The target is a metallo-beta-lactamase domain-containing protein from a Candidatus Bathyarchaeota archaeon.

Target sequence: MSIENVYPIQFNRVKVTLLKCNNKLILVDTGMNIDDADIILHYAKHSLNMPLEKYGEVCIITHSHRDHIGGLKRLKEKCGFKIASHIDEAEKIALDTGFTVDLKLKDREFLPGCGGIQIIHVPGHTAGNVCLYIQNEALLILGDTLFADEEGNLSPPPEHYSVNPEMSKKELKRLWELDFDKIIVSHGKDTLTGAKKKFQLMMERIK

Starting nanobody (VHH), numbered sequentially along the chain: EVQLVESGGGLVQAGGSLRLSCVASGIIISTSNMAWYRQPPGNERDWVATIRKGKIYYADSVKGRFTVSRDNAKNTLYLQMNSLEPEDTATYYCWDAKNDIWGQGTLVTVSS

In silico complex, binder last:
């Protein structure tokens, strides 16, 4: 089953998401490289009939790792979208990509579109790591906040990928109060029903 | 058709107060998810406050100084702004989440 107006795009090792909101597109992350960026452009144009060059309003970067920002340069060559990230991630994104973050967001802030996209800061994987909460869809877009296996069972990211693995695990409690039933991860299998239960089981396992 | 019209902006001294109004037509304010945003001169649009399902959320920069309210009889959303500071200078917009409709904005200038 799919989520209306939510379009995950799977690459070899990472997934990005296009959100279709009131005849506009919001992109979440950009993949690893030029080839991933070209797949995103092709998907928007041919699968959605909404070329990103025309319909792309905002690109939200969940964090600054290569597999999330690697397509940004290619996309910005063709698209006029604004770049959004958590304020603590903005300097690293600018350093690594050459592009200034236009929208520097803080915890619990809302971006317009899709009925309001709430920014949930979950630091530790990187300083400015975020999830996106779309309450109208009961959906969390997790980025690398959690990984999933092929059965959708959740785990923290491998510790060597995180700047502060203990903080990333501790700060997962920020998701507990959210009313979600669906999750999209950048790595692994999404859960489109019963996601809160999978999250609770993982939290019990890692204490 | 949905329209939102903001008013109440103007020039005010630091420490002063203003109340902005957003008059809606084509929607029912009492059941709508709505928000206030502002755009400082030369900068991007910033989130100020959201009202959704009876809950009100505020940006940290305005929390305790700004208050959102509704007048259902007038179909109007308000932003009460107290203890204004020069960094509150911006064009203020109301936004309807369902239809993704913005008002034209009202300018607030806070002088030091």
């Amino acid at each position: 089953m799919s989520i209306e107006n939510v379009y995950p795009i799977q690459f070899n090792r990472v997934k990005v998401t296009l959100l279709k909101c009131n005849n506009k597109l919001i992109l979440v992350d950009t993949g690893m490289n030029i080839d991933d960026a070209d797949i995103i452009l092709h998907y928007a144009k041919h699968s959605l009939n909404m070329p990103l060059e025309k319909y792309g309003e905002v690109c939200i970067i969940t964090h600054s790792h290569r597999d999330h920002i690697g397509g940004l340069k290619r996309l910005k060559e063709k698209c006029g979208f604004k770049i959004a990230s958590h304020i603590d991630e903005a300097e690293k994104i600018a350093l690594d990509t050459g592009f200034t973050v236009d929208l520097k967001l803080k915890d619990r802030e809302f971006l317009p579109g899709c009925g309001g996209i709430q920014i949930i800061h979950v630091p530790g994987h990187t300083a400015g790591n975020v999830c996106l909460y779309i309450q109208n869809e009961a959906l969390l877009i997790l980025g690398d906040t959690l990984f999933a296996d092929e059965e959708g069972n959740l785990s923290p990211p491998p510790e060597h990928y995180s700047v502060n693995p203990e903080m990333s695990k501790k700060e997962l409690k920020r998701l507990w109060e959210l009313d979600f039933d669906k999750i999209i991860v950048s790595h692994g299998k999404d859960t489109l029903t019963g996601a809160k239960k999978k999250f609770q089981l993982m939290m019990e396992r890692i204490k | 058709e949905v329209q939102l019209v903001e008013s109440g902006g103007g020039l005010v001294q630091a420490g002063g107060s203003l109340r902005l109004s957003c008059v809606a037509s084509g929607i029912i304010i009492s059941t709508s998810n709505m928000a206030w945003y502002r755009q400082p001169p030369g900068n991007e649009r910033d989130w100020v406050a959201t009202i959704r399902k009876g809950k009100i959320y505020y940006a940290d920069s305005v929390k305790g100084r700004f208050t959102v309210s509704r007048d259902n009889a007038k179909n109007t959303l308000y932003l009460q702004m107290n203890s204004l500071e020069p960094e509150d200078t911006a064009t203020y917009y109301c936004w309807d989440a369902k239809n993704d409709i913005w008002g034209q904005g009202t300018l607030v200038t806070v002088s030091s």

All structures and binding outcomes here are computational predictions, and none was measured experimentally.

## Step 1: W95->L

W95, in the binder's CDR3, rested against P112 in a target loop. The prediction was that W95->L would render the binder far less potent than the running best, here the starting design. The variant had no reliable pose and was discarded. Proline stacks well on aromatic rings, and leucine probably could not replace that broad surface.

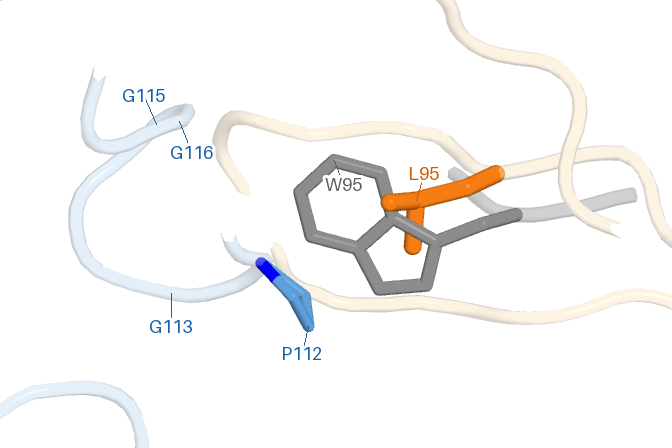
W95->L beside target P112, G113, G115 and G116, with the old side chain gray, the new one orange and the target's residues blue. The close-ups each come from a single predicted structure, whose polar contacts are dashed; only those that persist from model to model count as bonds in the text.

## Step 2: R52->Q

R52, in CDR2, lay against target F110 and Q135 and hydrogen-bonded to Q135 and the backbone of G115. For R52->Q, the model expected binding to fall. Glutamine's contacts could not be established, and the edit was dropped. The shorter side chain may have offered too little surface to span F110 and Q135.

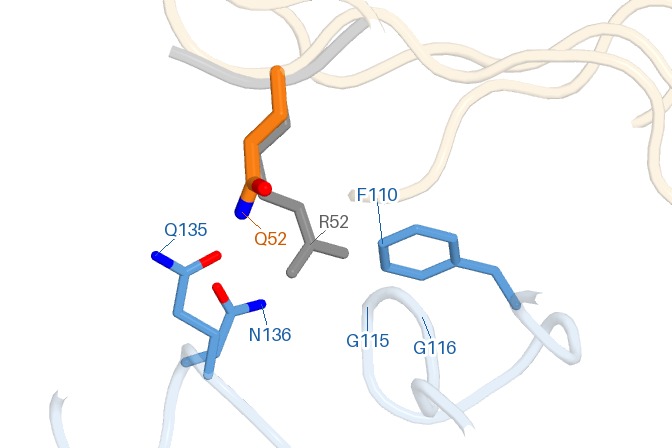
R52->Q with target F110, G115, Q135 and N136.

## Step 3: T50->V

T50, also in CDR2, touched F110 on a target strand. The T50->V variant's predicted engagement with the target faded sharply. No dependable complex emerged, and T50 was retained. Valine is nearly the same size but has a methyl in place of the hydroxyl. That hydroxyl had no identified hydrogen bond to the target, so the contacts did not explain the loss.

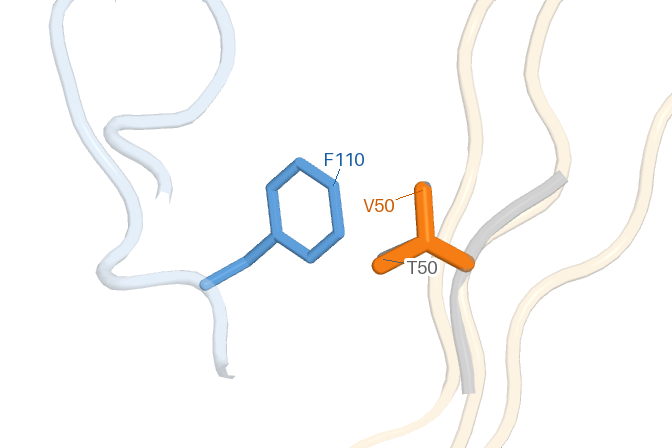
T50->V next to target F110.

## Step 4: A97->M

A97, in CDR3, contacted only target G115. Relative to the running best, A97->M made the nanobody a better predicted binder, and the edit was carried forward. M97 lay against F110 and P112, suggesting that a longer nonpolar side chain filled space that alanine left open. The pose also shifted: binder E44 gained a salt bridge to target K104, and binder R52 and K53 gained hydrogen bonds to target N136. These may have shared in the improvement.

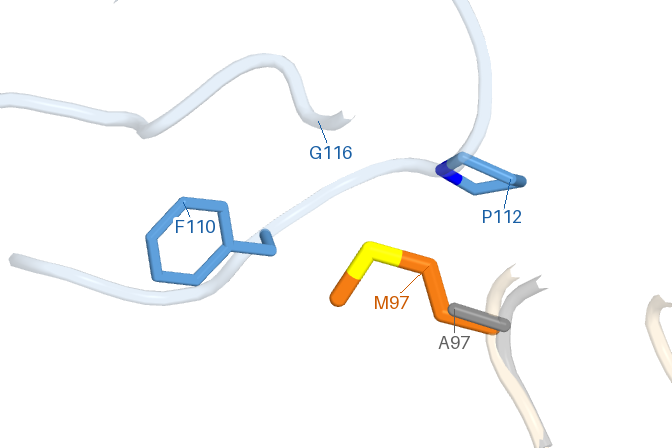
A97->M among target F110, P112 and G116.

## Step 5: K53->T

In the running best, K53 of CDR2 hydrogen-bonded to N136 in a target helix. K53->T was predicted to leave the binder much less potent. The variant could not be placed with confidence and was set aside. Threonine can form hydrogen bonds, but it was probably too short to reach N136.

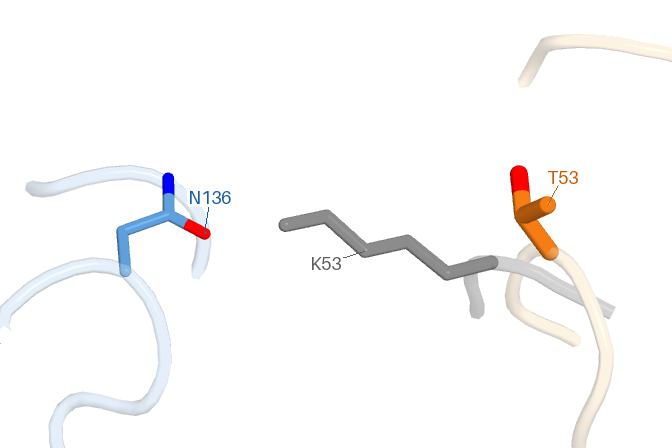
K53->T near target N136.

## Step 6: T50->N and R52->M

Binder T50 and R52 both contacted target F110, and R52 also hydrogen-bonded to Q135, N136 and the G115 backbone. With T50->N and R52->M together, the model expected binding to fall steeply. The pose was uncertain, and neither edit was kept. The pair put a polar amide beside F110 and removed arginine's flat, hydrogen-bonding end. Either change could have been responsible.

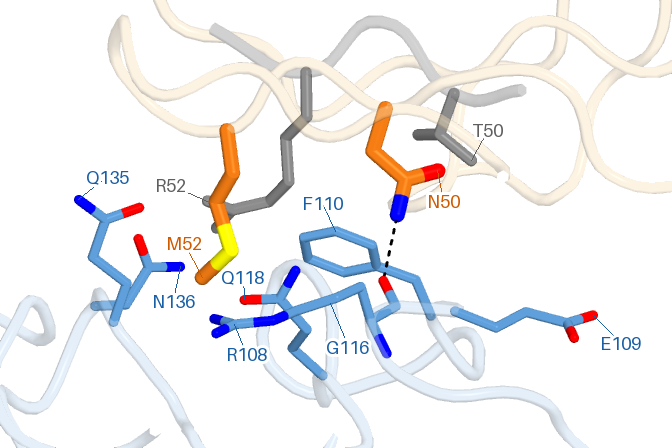
T50->N and R52->M with target E109, F110, Q135 and N136.

## Step 7: R52->P and Y57->L

R52 linked target F110 to G115, Q135 and N136, while Y57, also in CDR2, leaned on F110 and Q118. With R52->P and Y57->L, predicted engagement weakened greatly. The pair yielded no credible pose and was rejected. Proline may have distorted CDR2, and leucine lacked the ring that had met F110, but their effects could not be separated.

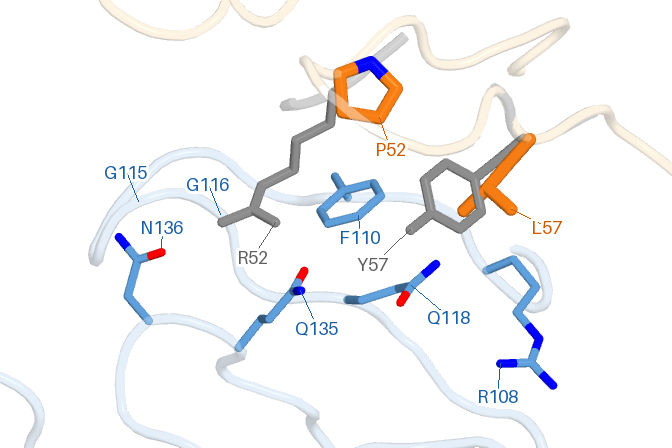
R52->P and Y57->L with target F110, G115, Q118 and Q135.

## Step 8: Y57->R

Binder Y57 again started in contact with target F110 and Q118. Relative to the running best, Y57->R made a far poorer predicted binder. Its position on the target was unresolved, and tyrosine stayed. Arginine probably fitted F110 less well than an aromatic ring, and its charge may have been unfavorable near target R108.

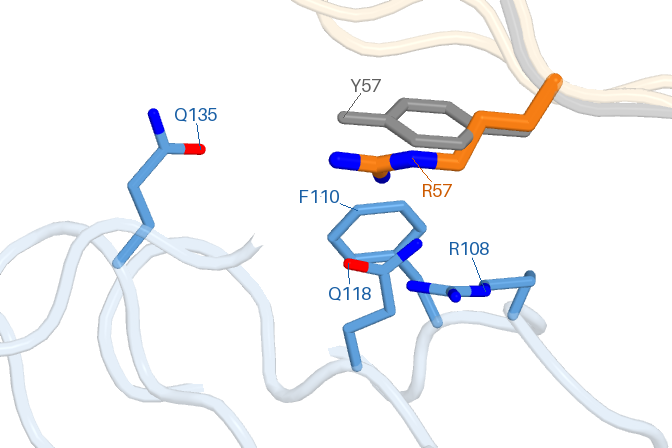
Y57->R beside target R108, F110 and Q118.

## Step 9: T50->V and R52->F

Both original binder residues touched target F110, with R52 adding its three hydrogen-bond partners. Together, T50->V and R52->F were predicted to render the binder far less potent. No trustworthy pose was found, and the pair was discarded. T50->V alone had caused a large loss in step 3, so this result said little about phenylalanine at position 52.

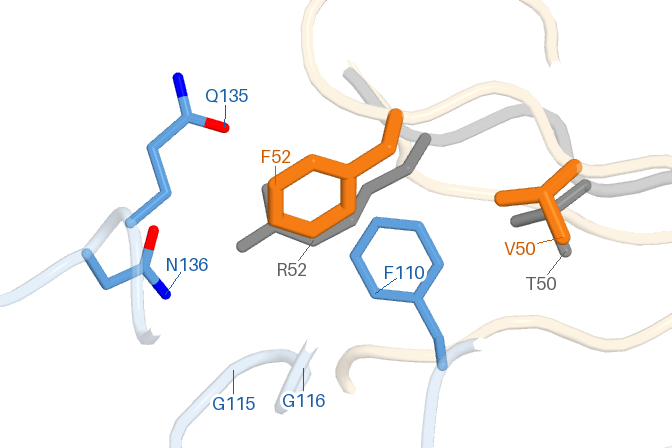
T50->V and R52->F with target F110, G115, Q135 and N136.

## Step 10: T50->W and M97->F

Binder T50 contacted target F110, and binder M97 contacted both F110 and P112. For T50->W with M97->F, the model expected a large drop in binding. The new contacts could not be determined, and both edits were dropped. Two bulky rings may have crowded the space around F110, although neither was tested alone.

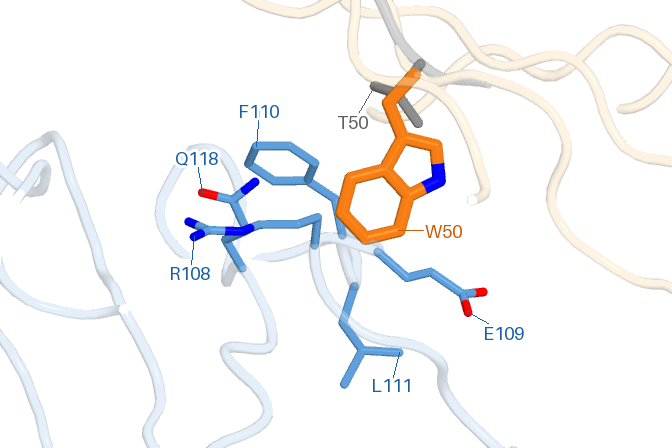
T50->W near target R108, E109, F110 and Q118.

## Step 11: Y57->I

The ring of binder Y57 sat against target F110 and Q118. The Y57->I variant's modelled engagement with the target declined markedly. It lacked a reliable pose and was not kept. Isoleucine is nonpolar and uncharged, so this loss, together with that of Y57->R, suggested that the site needed tyrosine's shape or hydroxyl and that hydrophobicity alone was insufficient.

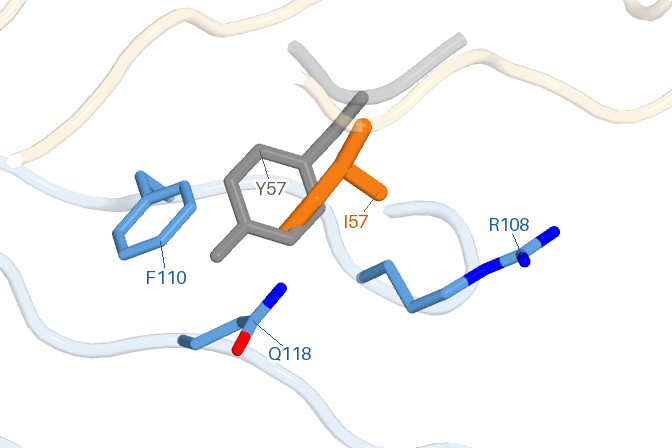
Y57->I with target R108, F110 and Q118.

## Step 12: N33->S

N33, in the binder's CDR1, had no consistent contact with the target. Relative to the running best, N33->S gave a better predicted binder, and it was carried forward with A97->M. S33 made no consistent contact either, leaving the gain unexplained by the interface. An indirect effect on the neighboring binder loops was possible.

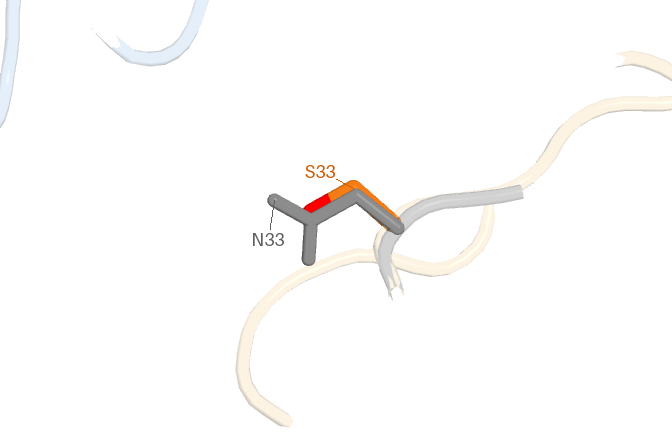
N33->S, with no target residue close enough to be drawn.

## Step 13: R52->F

Binder R52 still touched target F110 and hydrogen-bonded to Q135, N136 and the G115 backbone. R52->F was predicted to render the binder more potent, and it joined the running best. F52 lay against F110 and Q135, and binder Y57 gained a contact with target R108. Packing by the ring apparently outweighed the lost hydrogen bonds. The contrast with step 9 pointed to T50->V as the likely liability there, although S33 was now also present.

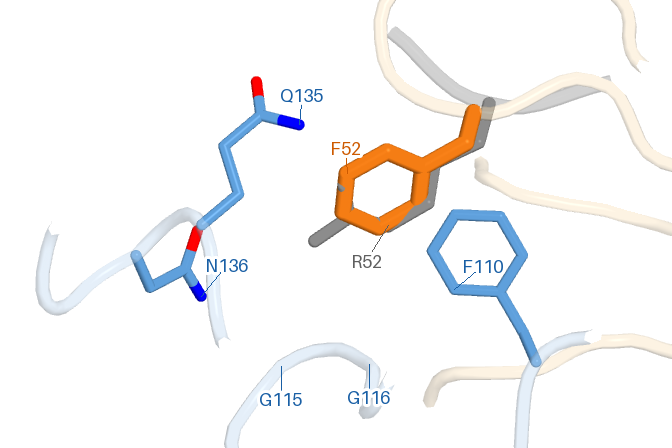
R52->F among target F110, G115, Q135 and N136.

## Step 14: F52->T

Binder F52 bridged target F110 and Q135. For F52->T, the model expected binding to fall, and phenylalanine was retained. T52 still touched F110 but no longer reached Q135, and binder K53 lost its hydrogen bond to target N136. A new salt bridge from binder K55 to target E177 did not compensate. As with glutamine, the side chain was probably too small to span the site.

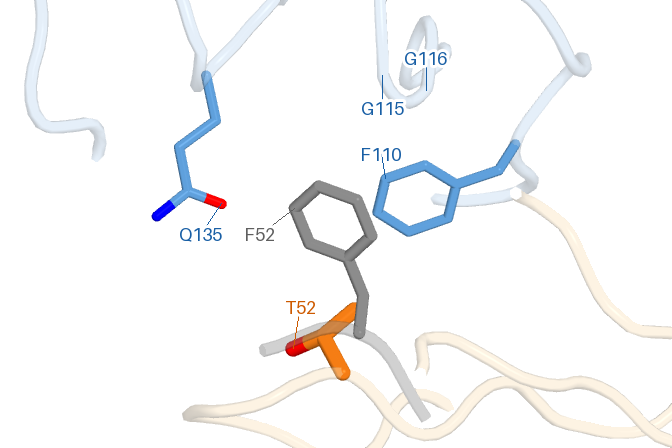
F52->T with target F110, G115 and Q135.

## Step 15: F52->Y and M97->L

F52 contacted target F110 and Q135, while binder M97 by now touched only F110. With F52->Y and M97->L, predicted engagement intensified, and both edits were kept. Y52 preserved the ring contacts and added a hydrogen bond to the G115 backbone, a partner that arginine had also used. L97 lay against F110 and G116. Either the added hydroxyl or leucine's fit could have helped, and neither edit was isolated.

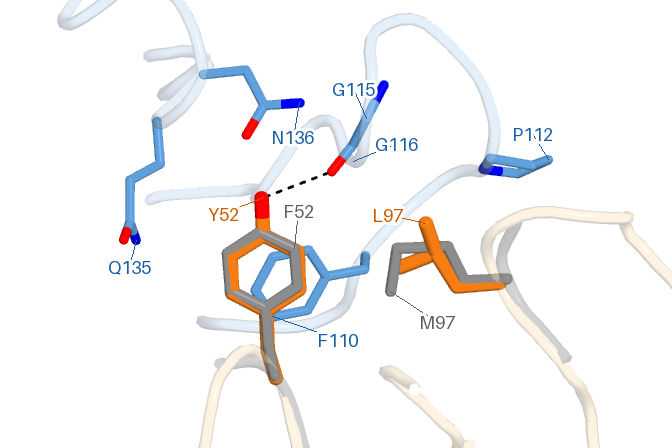
F52->Y and M97->L with target F110, G115, G116 and Q135.

## The overall best design

The step 15 variant was the best overall, differing from the start by N33->S, R52->Y and A97->L. It was predicted to bind far better than the starting design, with a confidently modelled interface.

Final sequence: EVQLVESGGGLVQAGGSLRLSCVASGIIISTSSMAWYRQPPGNERDWVATIYKGKIYYADSVKGRFTVSRDNAKNTLYLQMNSLEPEDTATYYCWDLKNDIWGQGTLVTVSS

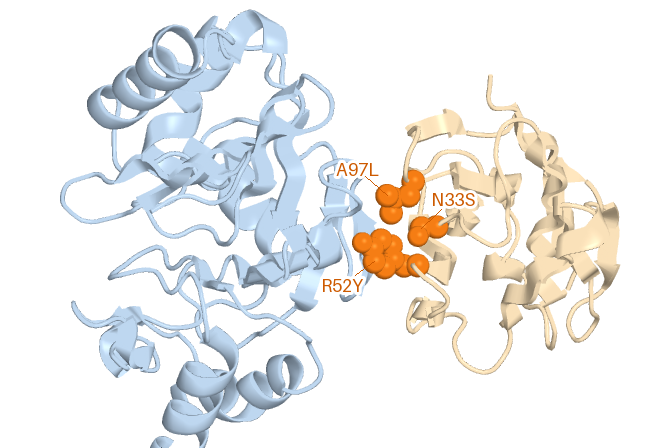
The whole final complex, with the target pale blue, the binder pale orange and the side chains that differ from the start as orange spheres.

## What the predictions favor

The interface centered on target F110, which was surrounded by binder T50, Y52, Y57 and L97. The predictions favor an aromatic ring at position 52 that reaches Q135, with tyrosine also able to bond to the G115 backbone, and a medium-sized nonpolar side chain such as methionine or leucine at 97. They favor keeping threonine at 50, tyrosine at 57, tryptophan at 95 against target P112, and the long lysine at 53 for target N136. Serine is preferred to asparagine at 33, for reasons the contacts did not reveal.

In the binder's framework, Y37 hydrogen-bonded to target E109, W47 lay against R108 and E109, and E44 and D46 formed salt bridges with K104 and K106, respectively. In CDR3, D100 touched target P112 but sat near the like-charged E57. None of these binder positions was edited, so their importance remained untested.

The predictions argue against glutamine or threonine at 52, threonine at 53, leucine at 95, and arginine or isoleucine at 57. They also argue against altering T50, where even the similarly sized valine brought a large predicted loss of binding.